# Mutating a nanobody against a GIY-YIG domain protein

The target is a GIY-YIG domain-containing protein from Bacillota.

Target sequence: MRNKSFGGSGKPLYSNNYNFAGVYILYNKSKDVYYVGQGKQVLNRVNSHFTGRGNGDVYADFKYGDHWVIKMIALENSGFNTLNELKRYAIEAYESYKKGYNKTRGNN

Starting nanobody, numbered sequentially along the chain: QVQLVESGGGLVQAGGSLRLSCAASGSISSKDAMGWYRQAPGKQRELVAAIFGNGRTEYADSVKGRFTLSRDNAKNTVYLQMNSLKPEDTAVYYCNVLLDPQYWGQGTQVTVSS

The predicted pose of the binder on its target:
């Protein structure tokens, strides 16, 4: 499963099935903008953003009550050989640099 | 789920050209990016070219200026025009959804002779 809704509750998601190495895409449905991140354990990274231990702008909009949808993409079998490349292409595809929450086109 | 079929491969002399096609059946999101990949024997599959939903393209350094990726949304098809082919371009070529890879198909063989 590659998509999850995570509305304004602040409770972390838990499932070993989602905590793989890969990229995560945080979609602010209320503003139609994206944040893209990477990790060896993507679910841990997602939960840090929605509990105030990650990107401050994401958390601020989450606390404001914006509605969020989460997508996670595994590196394995993705056609990419590194997390950095997978993330770079994801940032381009989701236009998360300048139009979204990412401050660079690649490595954070 | 989307089915993807690659075609257009063949044997060509160095300096020649080929055009690959990737026909998709089924639904692809309007934000979907598509990619062409290649895998030579004993090597990892590598991204060669990508086309994004906004029409922008990106290419591996090894093919820039020689390969052109285009998309016909009405036919649900992407094309890879390969010019000035070199022996090192010999590989099986695959297409897929860039960030939501479907089943990897059989691909289409491209062989460039010297």
């Amino acid at each position: 499963m590659r998509n999850k809704s995570f509305g304004g509750s602040g409770k972390p998601l838990y499932s070993n099935n989602y905590n793989f190495a890969g990229v995560y895409i945080l979609y602010n449905k209320s503003k139609d903008v994206y944040y893209v991140g990477q990790g060896k354990q993507v679910l841990n990274r997602v939960n840090s953003h929605f509990t105030g231990r990650g990107n401050g702008d994401v958390y601020a909009d989450f606390k404001y009550g914006d509605h969020w949808v989460i997508k996670m993409i595994a590196l394995e079998n993705s056609g990419f050989n590194t997390l950095n490349e997978l993330k770079r292409y994801a940032i381009e595809a989701y236009e998360s640099y300048k139009k979204g929450y990412n401050k660079t086109r690649g490595n954070n | 789920q989307v089915q993807l079929v690659e075609s257009g491969g063949g044997l060509v002399q160095a300096g020649g050209s080929l055009r690959l096609s990737c026909a998709a059946s089924g639904s692809i999101s309007s934000k979907d990016a598509m990619g062409w990949y290649r895998q030579a024997p004993g090597k990892q599959r590598e991204l060669v070219a990508a086309i994004f939903g906004n029409g922008r393209t990106e290419y591996a350094d090894s093919v820039k200026g020689r390969f052109t990726l285009s998309r016909d949304n009405a036919k649900n098809t992407v094309y890879l025009q390969m010019n000035s082919l070199k022996p090192e371009d010999t590989a099986v070529y695959y297409c897929n959804v860039l960030l939501d890879p479907q089943y990897w198909g059989q691909g289409t063989q491209v062989t460039v002779s010297s």

All structures here are modelled, and every statement about binding is a prediction from those models, not a measurement.

## CDR2 and the neighbouring loops

What do the binder mutations Asn54→Tyr and Leu98→Phe do? Asn54 in CDR2 hydrogen-bonds to target Glu95, while Leu98 in CDR3 lies against target Phe80 and Tyr89. Predicted affinity is far lower than for the reference, meaning the best design so far (here, the start). No reliable pose emerges, and either larger ring could be responsible.

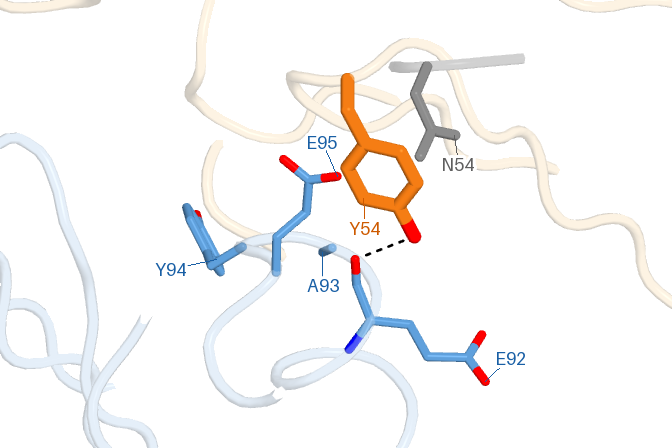
Asn54→Tyr beside target Glu92 and Glu95, with the old side chain gray, the new one orange and target residues blue. These views use one predicted model apiece and draw its polar contacts as dashes; the text follows the consensus of the predictions, so the two can differ.

How does Asp32→Tyr fare, at a CDR1 position with no lasting target contact? Computed binding is essentially unchanged, and the mutation is not kept. Tyr32 finds no steady partner either, which may explain the indifference, although some contacts shift elsewhere.

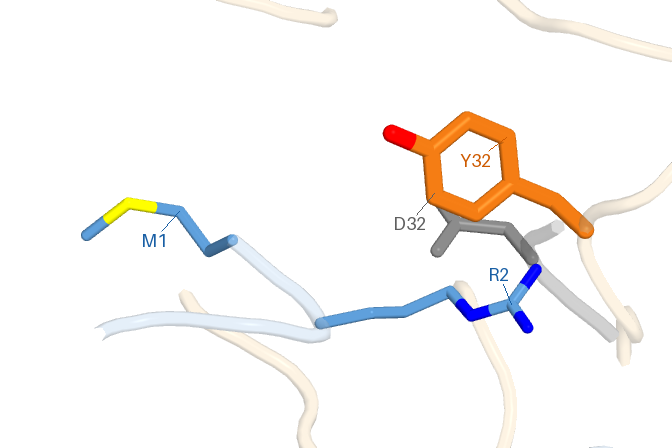
Asp32→Tyr with target Met1 and Arg2.

What follows from Phe52→His, where the CDR2 ring rests on Tyr89, Glu92 and Ala93 of a target helix? The modelled interaction gets much weaker. The binder has no convincing placement, suggesting that a smaller, more polar ring cannot stand in for phenylalanine on this surface.

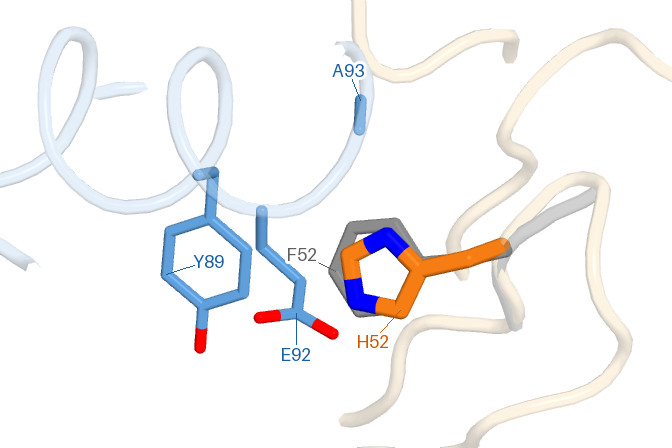
Phe52→His overlaid on the earlier pose, with target Tyr89, Glu92 and Ala93.

And Ala50→Gly with Phe52→Pro, when both original residues touch target Tyr89? This variant is expected to be a far weaker binder. Its pose is uncertain; plausibly, the pair removes nonpolar surface and disturbs the CDR2 backbone.

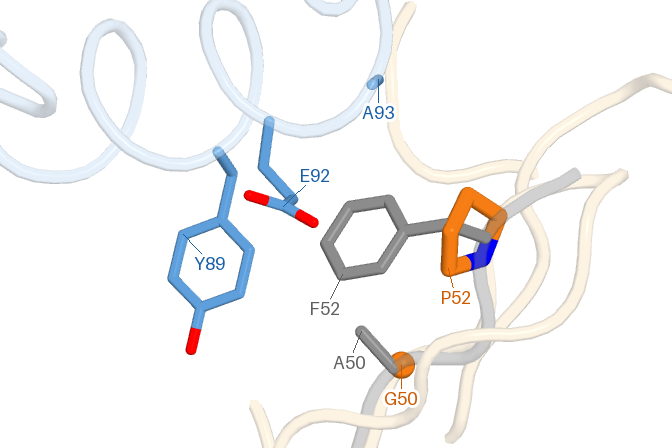
Ala50→Gly and Phe52→Pro overlaid on the earlier pose, near target Tyr89, Glu92 and Ala93.

## CDR3 and the hydrophobic patch

What happens with Lys31→Tyr, Leu99→Ile and Pro101→Thr together? Lys31 in CDR1 has no steady partner; in CDR3, Leu99 touches target Ala90 and Tyr94, and Pro101 touches target Ser78. Computed binding goes down sharply. No dependable pose results, and this step cannot separate the three mutations.

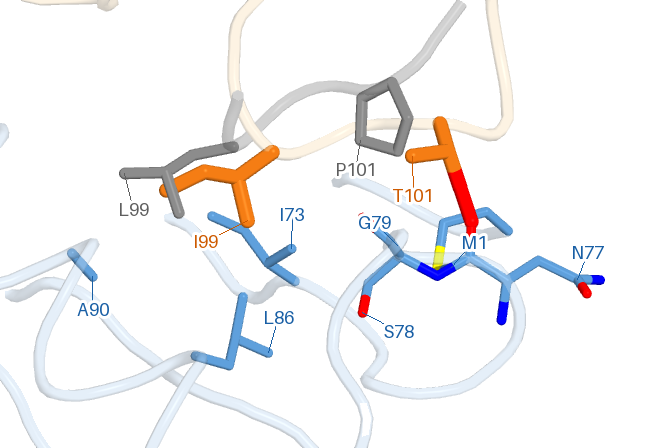
Leu99→Ile and Pro101→Thr near target Ile73, Ser78 and Ala90.

What is the effect of Leu98→Gln and Leu99→Asn? Between them, these leucines cover target Phe80, Tyr89, Ala90 and Tyr94. Predicted affinity is much lower. The complex is unresolved, probably because polar amides are costly to bury against a greasy patch.

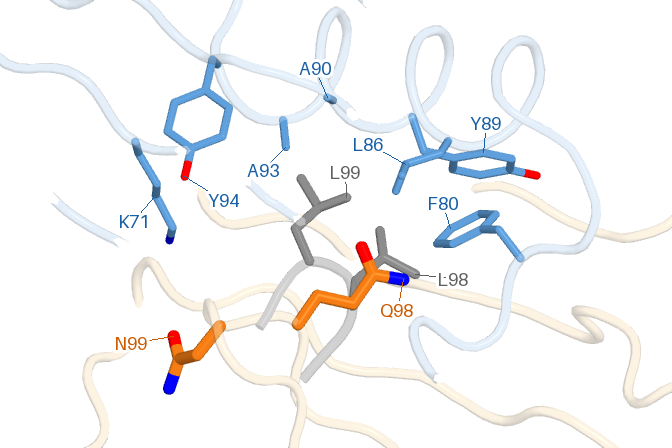
Leu98→Gln and Leu99→Asn overlaid on the earlier pose, among target Phe80, Tyr89, Ala90 and Tyr94.

How do Lys31→Gly and Asp100→Trp compare? Lys31 lacks a partner, whereas Asp100 in CDR3 forms a salt bridge with target Arg2. The modelled interaction gets weaker. Trp100 lies against target Met1, Lys71 and Ile73 and hydrogen-bonds to the backbone of Met72, while Gly31 stays out of contact. The new packing may not repay the lost charge pair, or glycine may loosen CDR1.

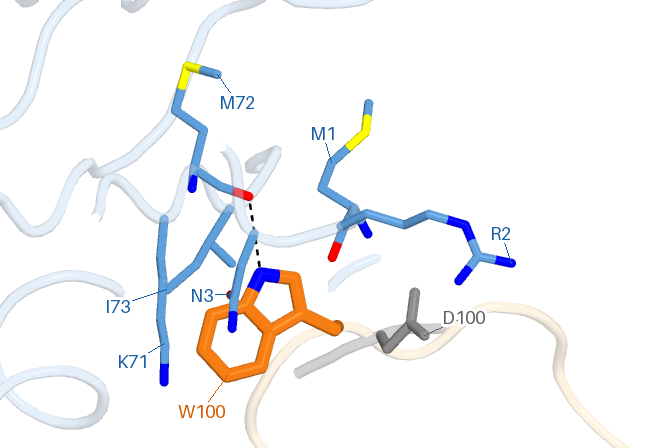
Asp100→Trp with target Met1, Arg2, Lys71, Met72 and Ile73.

What about Leu98→Phe with Leu99→Val, again at the leucines on the target's Phe80, Tyr89, Ala90 and Tyr94? A weaker binder is expected. Both replacements are hydrophobic, yet no firm pose appears, so shape probably matters too.

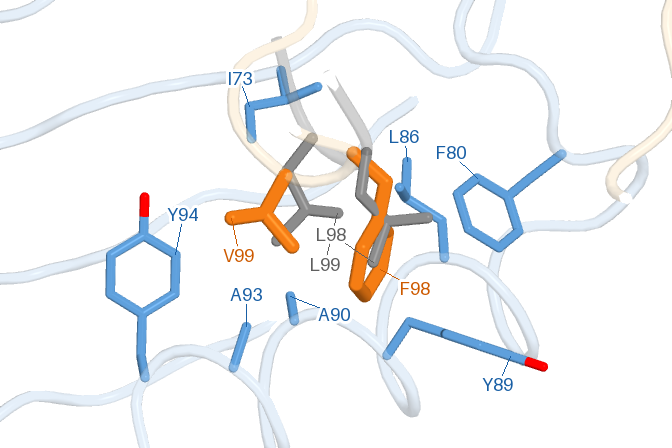
Leu98→Phe and Leu99→Val near target Phe80, Tyr89, Ala90 and Tyr94.

## The target helix and the loop beside it

What do Phe52→Ser, Arg56→His and Pro101→Ala bring? Phe52 sits on the target helix, Arg56 in CDR2 pairs with target Glu92 while lying near target Arg105, and Pro101 meets target Ser78. Computed binding goes far down. The placement is unreliable, and losing both an aromatic contact and a salt bridge is a plausible cause.

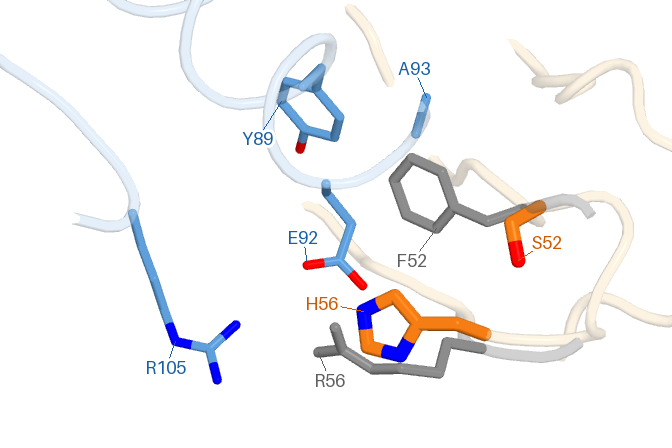
Phe52→Ser and Arg56→His overlaid on the earlier pose, with target Tyr89, Glu92, Ala93 and Arg105.

What does Pro101→Thr do alone, at the contact with target Ser78? Predicted affinity is higher, and this variant becomes the reference. Thr101 still touches Ser78, but the surroundings shift. Binder Ala33 reaches target Ala93, framework Leu47 makes a backbone hydrogen bond with target Gly79, and Leu99 gains target Ile73 while leaving Tyr94. Binder Leu98 loses target Phe80, and binder Glu58 no longer sits close to the like-charged target Glu92. Releasing proline's backbone constraint may let the binder settle differently.

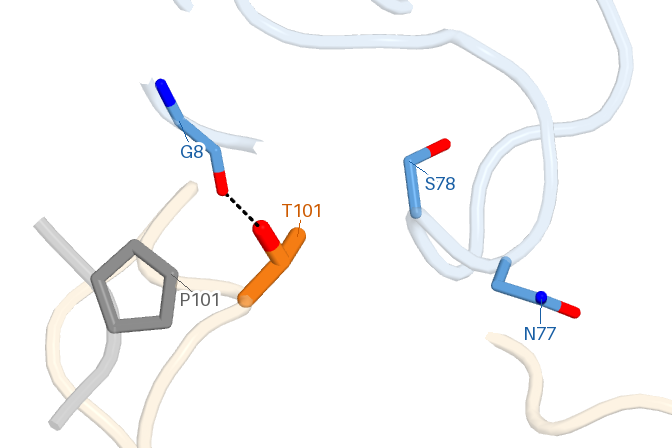
Pro101→Thr near target Asn77 and Ser78, with the old binder laid onto the new pose.

How does this reference respond to Glu58→Asn and Gln102→Gly? Glu58 in CDR2 pairs with target Arg88 and leans on target Tyr89; Gln102 in CDR3 has no steady contact. The modelled interaction gets much weaker. With no trustworthy pose, a shorter, uncharged residue at 58 and a floppier CDR3 both remain possible causes.

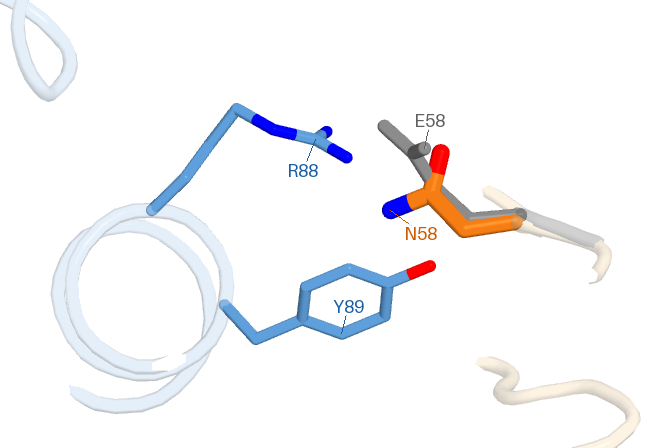
Glu58→Asn overlaid on the earlier pose, beside target Arg88 and Tyr89.

What comes of Ala50→Trp and Asn54→Arg? Ala50 touches target Tyr89, and Asn54 now only grazes target Glu92. The variant is expected to be a much weaker binder. It finds no clear position, perhaps because tryptophan overfills the space occupied by alanine, though the arginine may contribute.

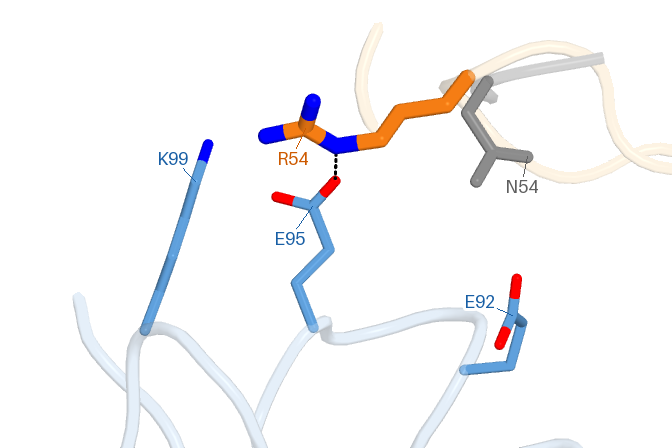
Asn54→Arg near target Glu92, Glu95 and Lys99.

Where do Phe52→Met and Asp100→Ile lead? The old residues contact the target helix and target Arg2, respectively. Predicted affinity is far lower. The pose is poorly defined; flexible methionine may be a poor substitute for a flat ring, and isoleucine offers no charge to a basic neighbour.

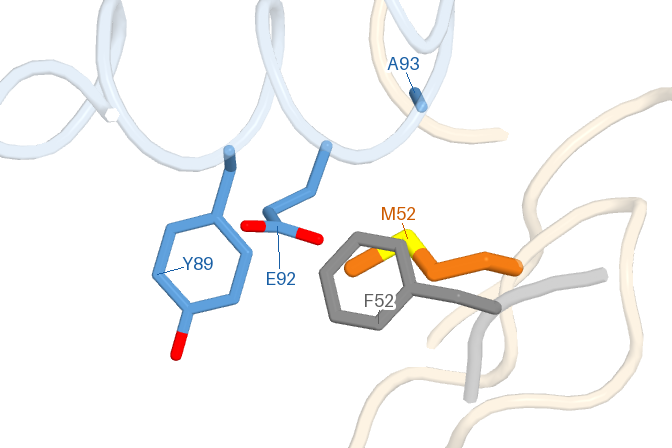
Phe52→Met with target Tyr89, Glu92 and Ala93.

What about Phe52→Asp with Tyr103→Trp? Phe52 covers target Tyr89, Glu92 and Ala93, while Tyr103 in CDR3 has no regular partner. Computed binding goes down steeply. No credible complex forms in the model. Aspartate would remove the ring and put a negative charge near target Glu92, making it the likelier cause.

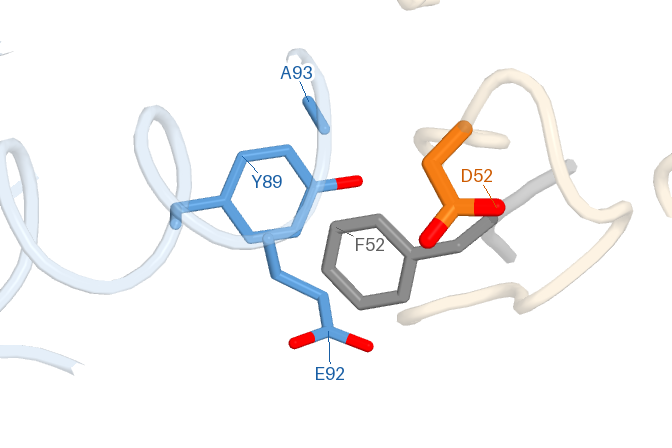
Phe52→Asp beside target Tyr89, Glu92 and Ala93.

How do Leu99→Trp and Tyr103→Gln fare? Leu99 now nestles among target Ile73, Phe80 and Ala90, and Tyr103 lacks steady contact. The modelled interaction gets far weaker. The binder cannot be placed with confidence. Tryptophan may be too bulky here, although losing Tyr103 could also unsettle the loop.

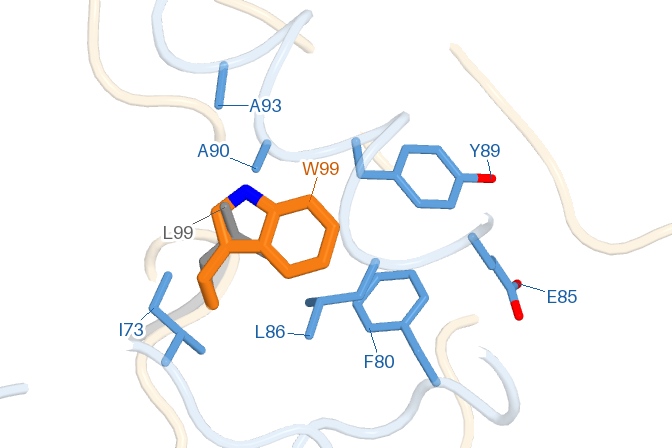
Leu99→Trp among target Ile73, Phe80, Leu86, Tyr89 and Ala90.

## CDR1 and the interface around Tyr89

What follows from Ser30→Lys, Met34→Leu and Leu99→Ile? Neither CDR1 residue steadily touches the target, while Leu99 contacts target Ile73, Phe80 and Ala90. This variant is expected to be a stronger binder, and all three mutations enter the reference. Ile99 keeps those partners and adds target Leu86, Tyr89 and Tyr94, and binder Asp100 gains a salt bridge with target Lys71. Lys30 and Leu34 remain out of contact. Isoleucine's branching may fit the patch better, but the gain belongs to the trio. Ile99 and Thr101 evidently can coexist, which casts suspicion on Lys31→Tyr in their earlier combination.

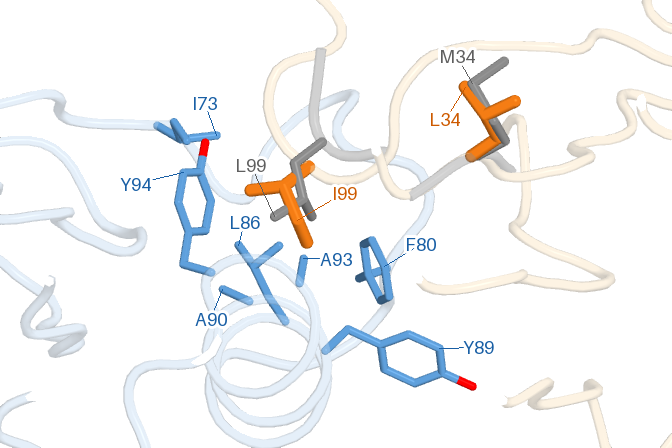
Leu99→Ile and Met34→Leu, with target Ile73, Phe80, Leu86, Tyr89, Ala90 and Tyr94.

What happens with Lys31→Tyr, Gly53→Asn and Glu58→Arg? Lys31 and the CDR2 residue Gly53 have no stable partners, while Glu58 pairs with target Arg88 and touches target Tyr89. Predicted affinity is much lower. There is no reliable pose to inspect, so altered loop shape and the charge reversal cannot be told apart.

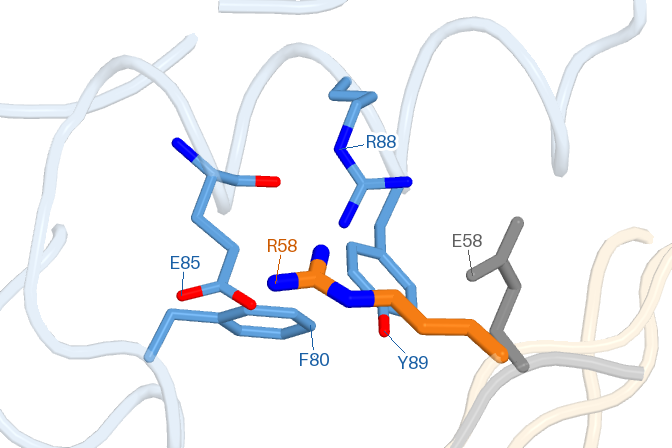
Glu58→Arg overlaid on the earlier pose, near target Glu85, Arg88 and Tyr89.

What does Gln102→Leu do alone, at a position without steady target contact? Computed binding goes down greatly. The pose becomes uncertain, and the contacts do not explain why.

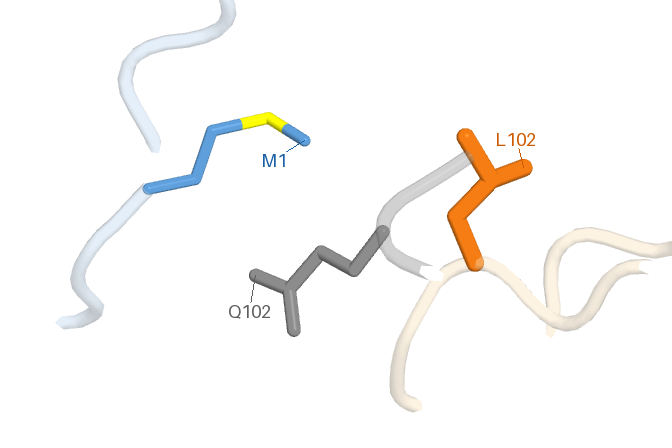
Gln102→Leu overlaid on the earlier pose, near target Met1.

How does Asp32→Tyr fare alongside Glu58→Arg? Asp32 has no lasting partner, and Glu58 contacts target Arg88 and Tyr89. The modelled interaction gets stronger, and both mutations are kept. Arg58 still lies on Tyr89 but now forms its salt bridge with target Glu92, while Tyr32 makes no steady contact. Since Asp32→Tyr alone made little difference in the starting design, arginine is the likelier contributor. Its previous setback may therefore reflect Lys31→Tyr or Gly53→Asn.

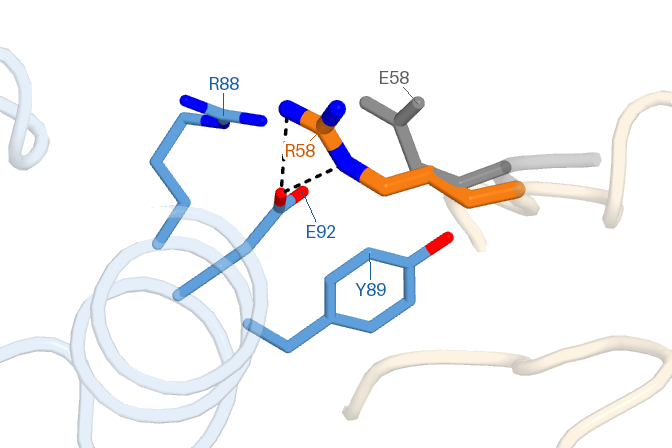
Glu58→Arg with target Arg88, Tyr89 and Glu92.

## The whole complex

The best design overall carries Ser30→Lys, Asp32→Tyr, Met34→Leu, Glu58→Arg, Leu99→Ile and Pro101→Thr. Its predicted affinity is far higher than that of the start, and its modelled interface is of moderate confidence.

Final sequence: QVQLVESGGGLVQAGGSLRLSCAASGSISKKYALGWYRQAPGKQRELVAAIFGNGRTRYADSVKGRFTLSRDNAKNTVYLQMNSLKPEDTAVYYCNVLIDTQYWGQGTQVTVSS

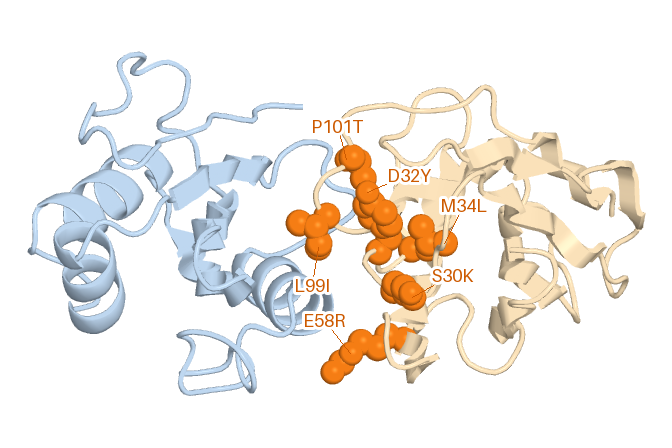
The final complex, with the target pale blue, the binder pale orange and side chains that differ from the start as orange spheres.

## What this target wants

The predictions favor a binder that surrounds target Tyr89, here with Leu47, Ala50, Phe52, Arg58 and Ile99. They favor phenylalanine at binder position 52, since every variant replacing it has much lower predicted affinity, although only histidine is tested alone. Position 99 appears to need a medium-sized aliphatic side chain, with isoleucine spanning target Ile73, Phe80, Tyr89, Ala90 and Tyr94. Small Ala50 and aliphatic Leu98 look worth keeping.

Around this core, the models favor complementary charges: binder Arg56 and Arg58 facing target Glu92, and binder Asp100 facing target Lys71. Framework Tyr37 and Leu47 hold the target loop at Gly79. Threonine is preferred to proline at binder position 101, probably through loop shape, as it has no steady contact in the final model.

The predictions argue against polar residues on the hydrophobic patch, tryptophan at binder positions 50, 99 or 100, and tyrosine at 31, though all are seen only in combinations. They also favor keeping binder Gln102, which touches target Met1 in the final model: replacing it alone with leucine sharply lowers computed binding, even in a design where it has no steady partner.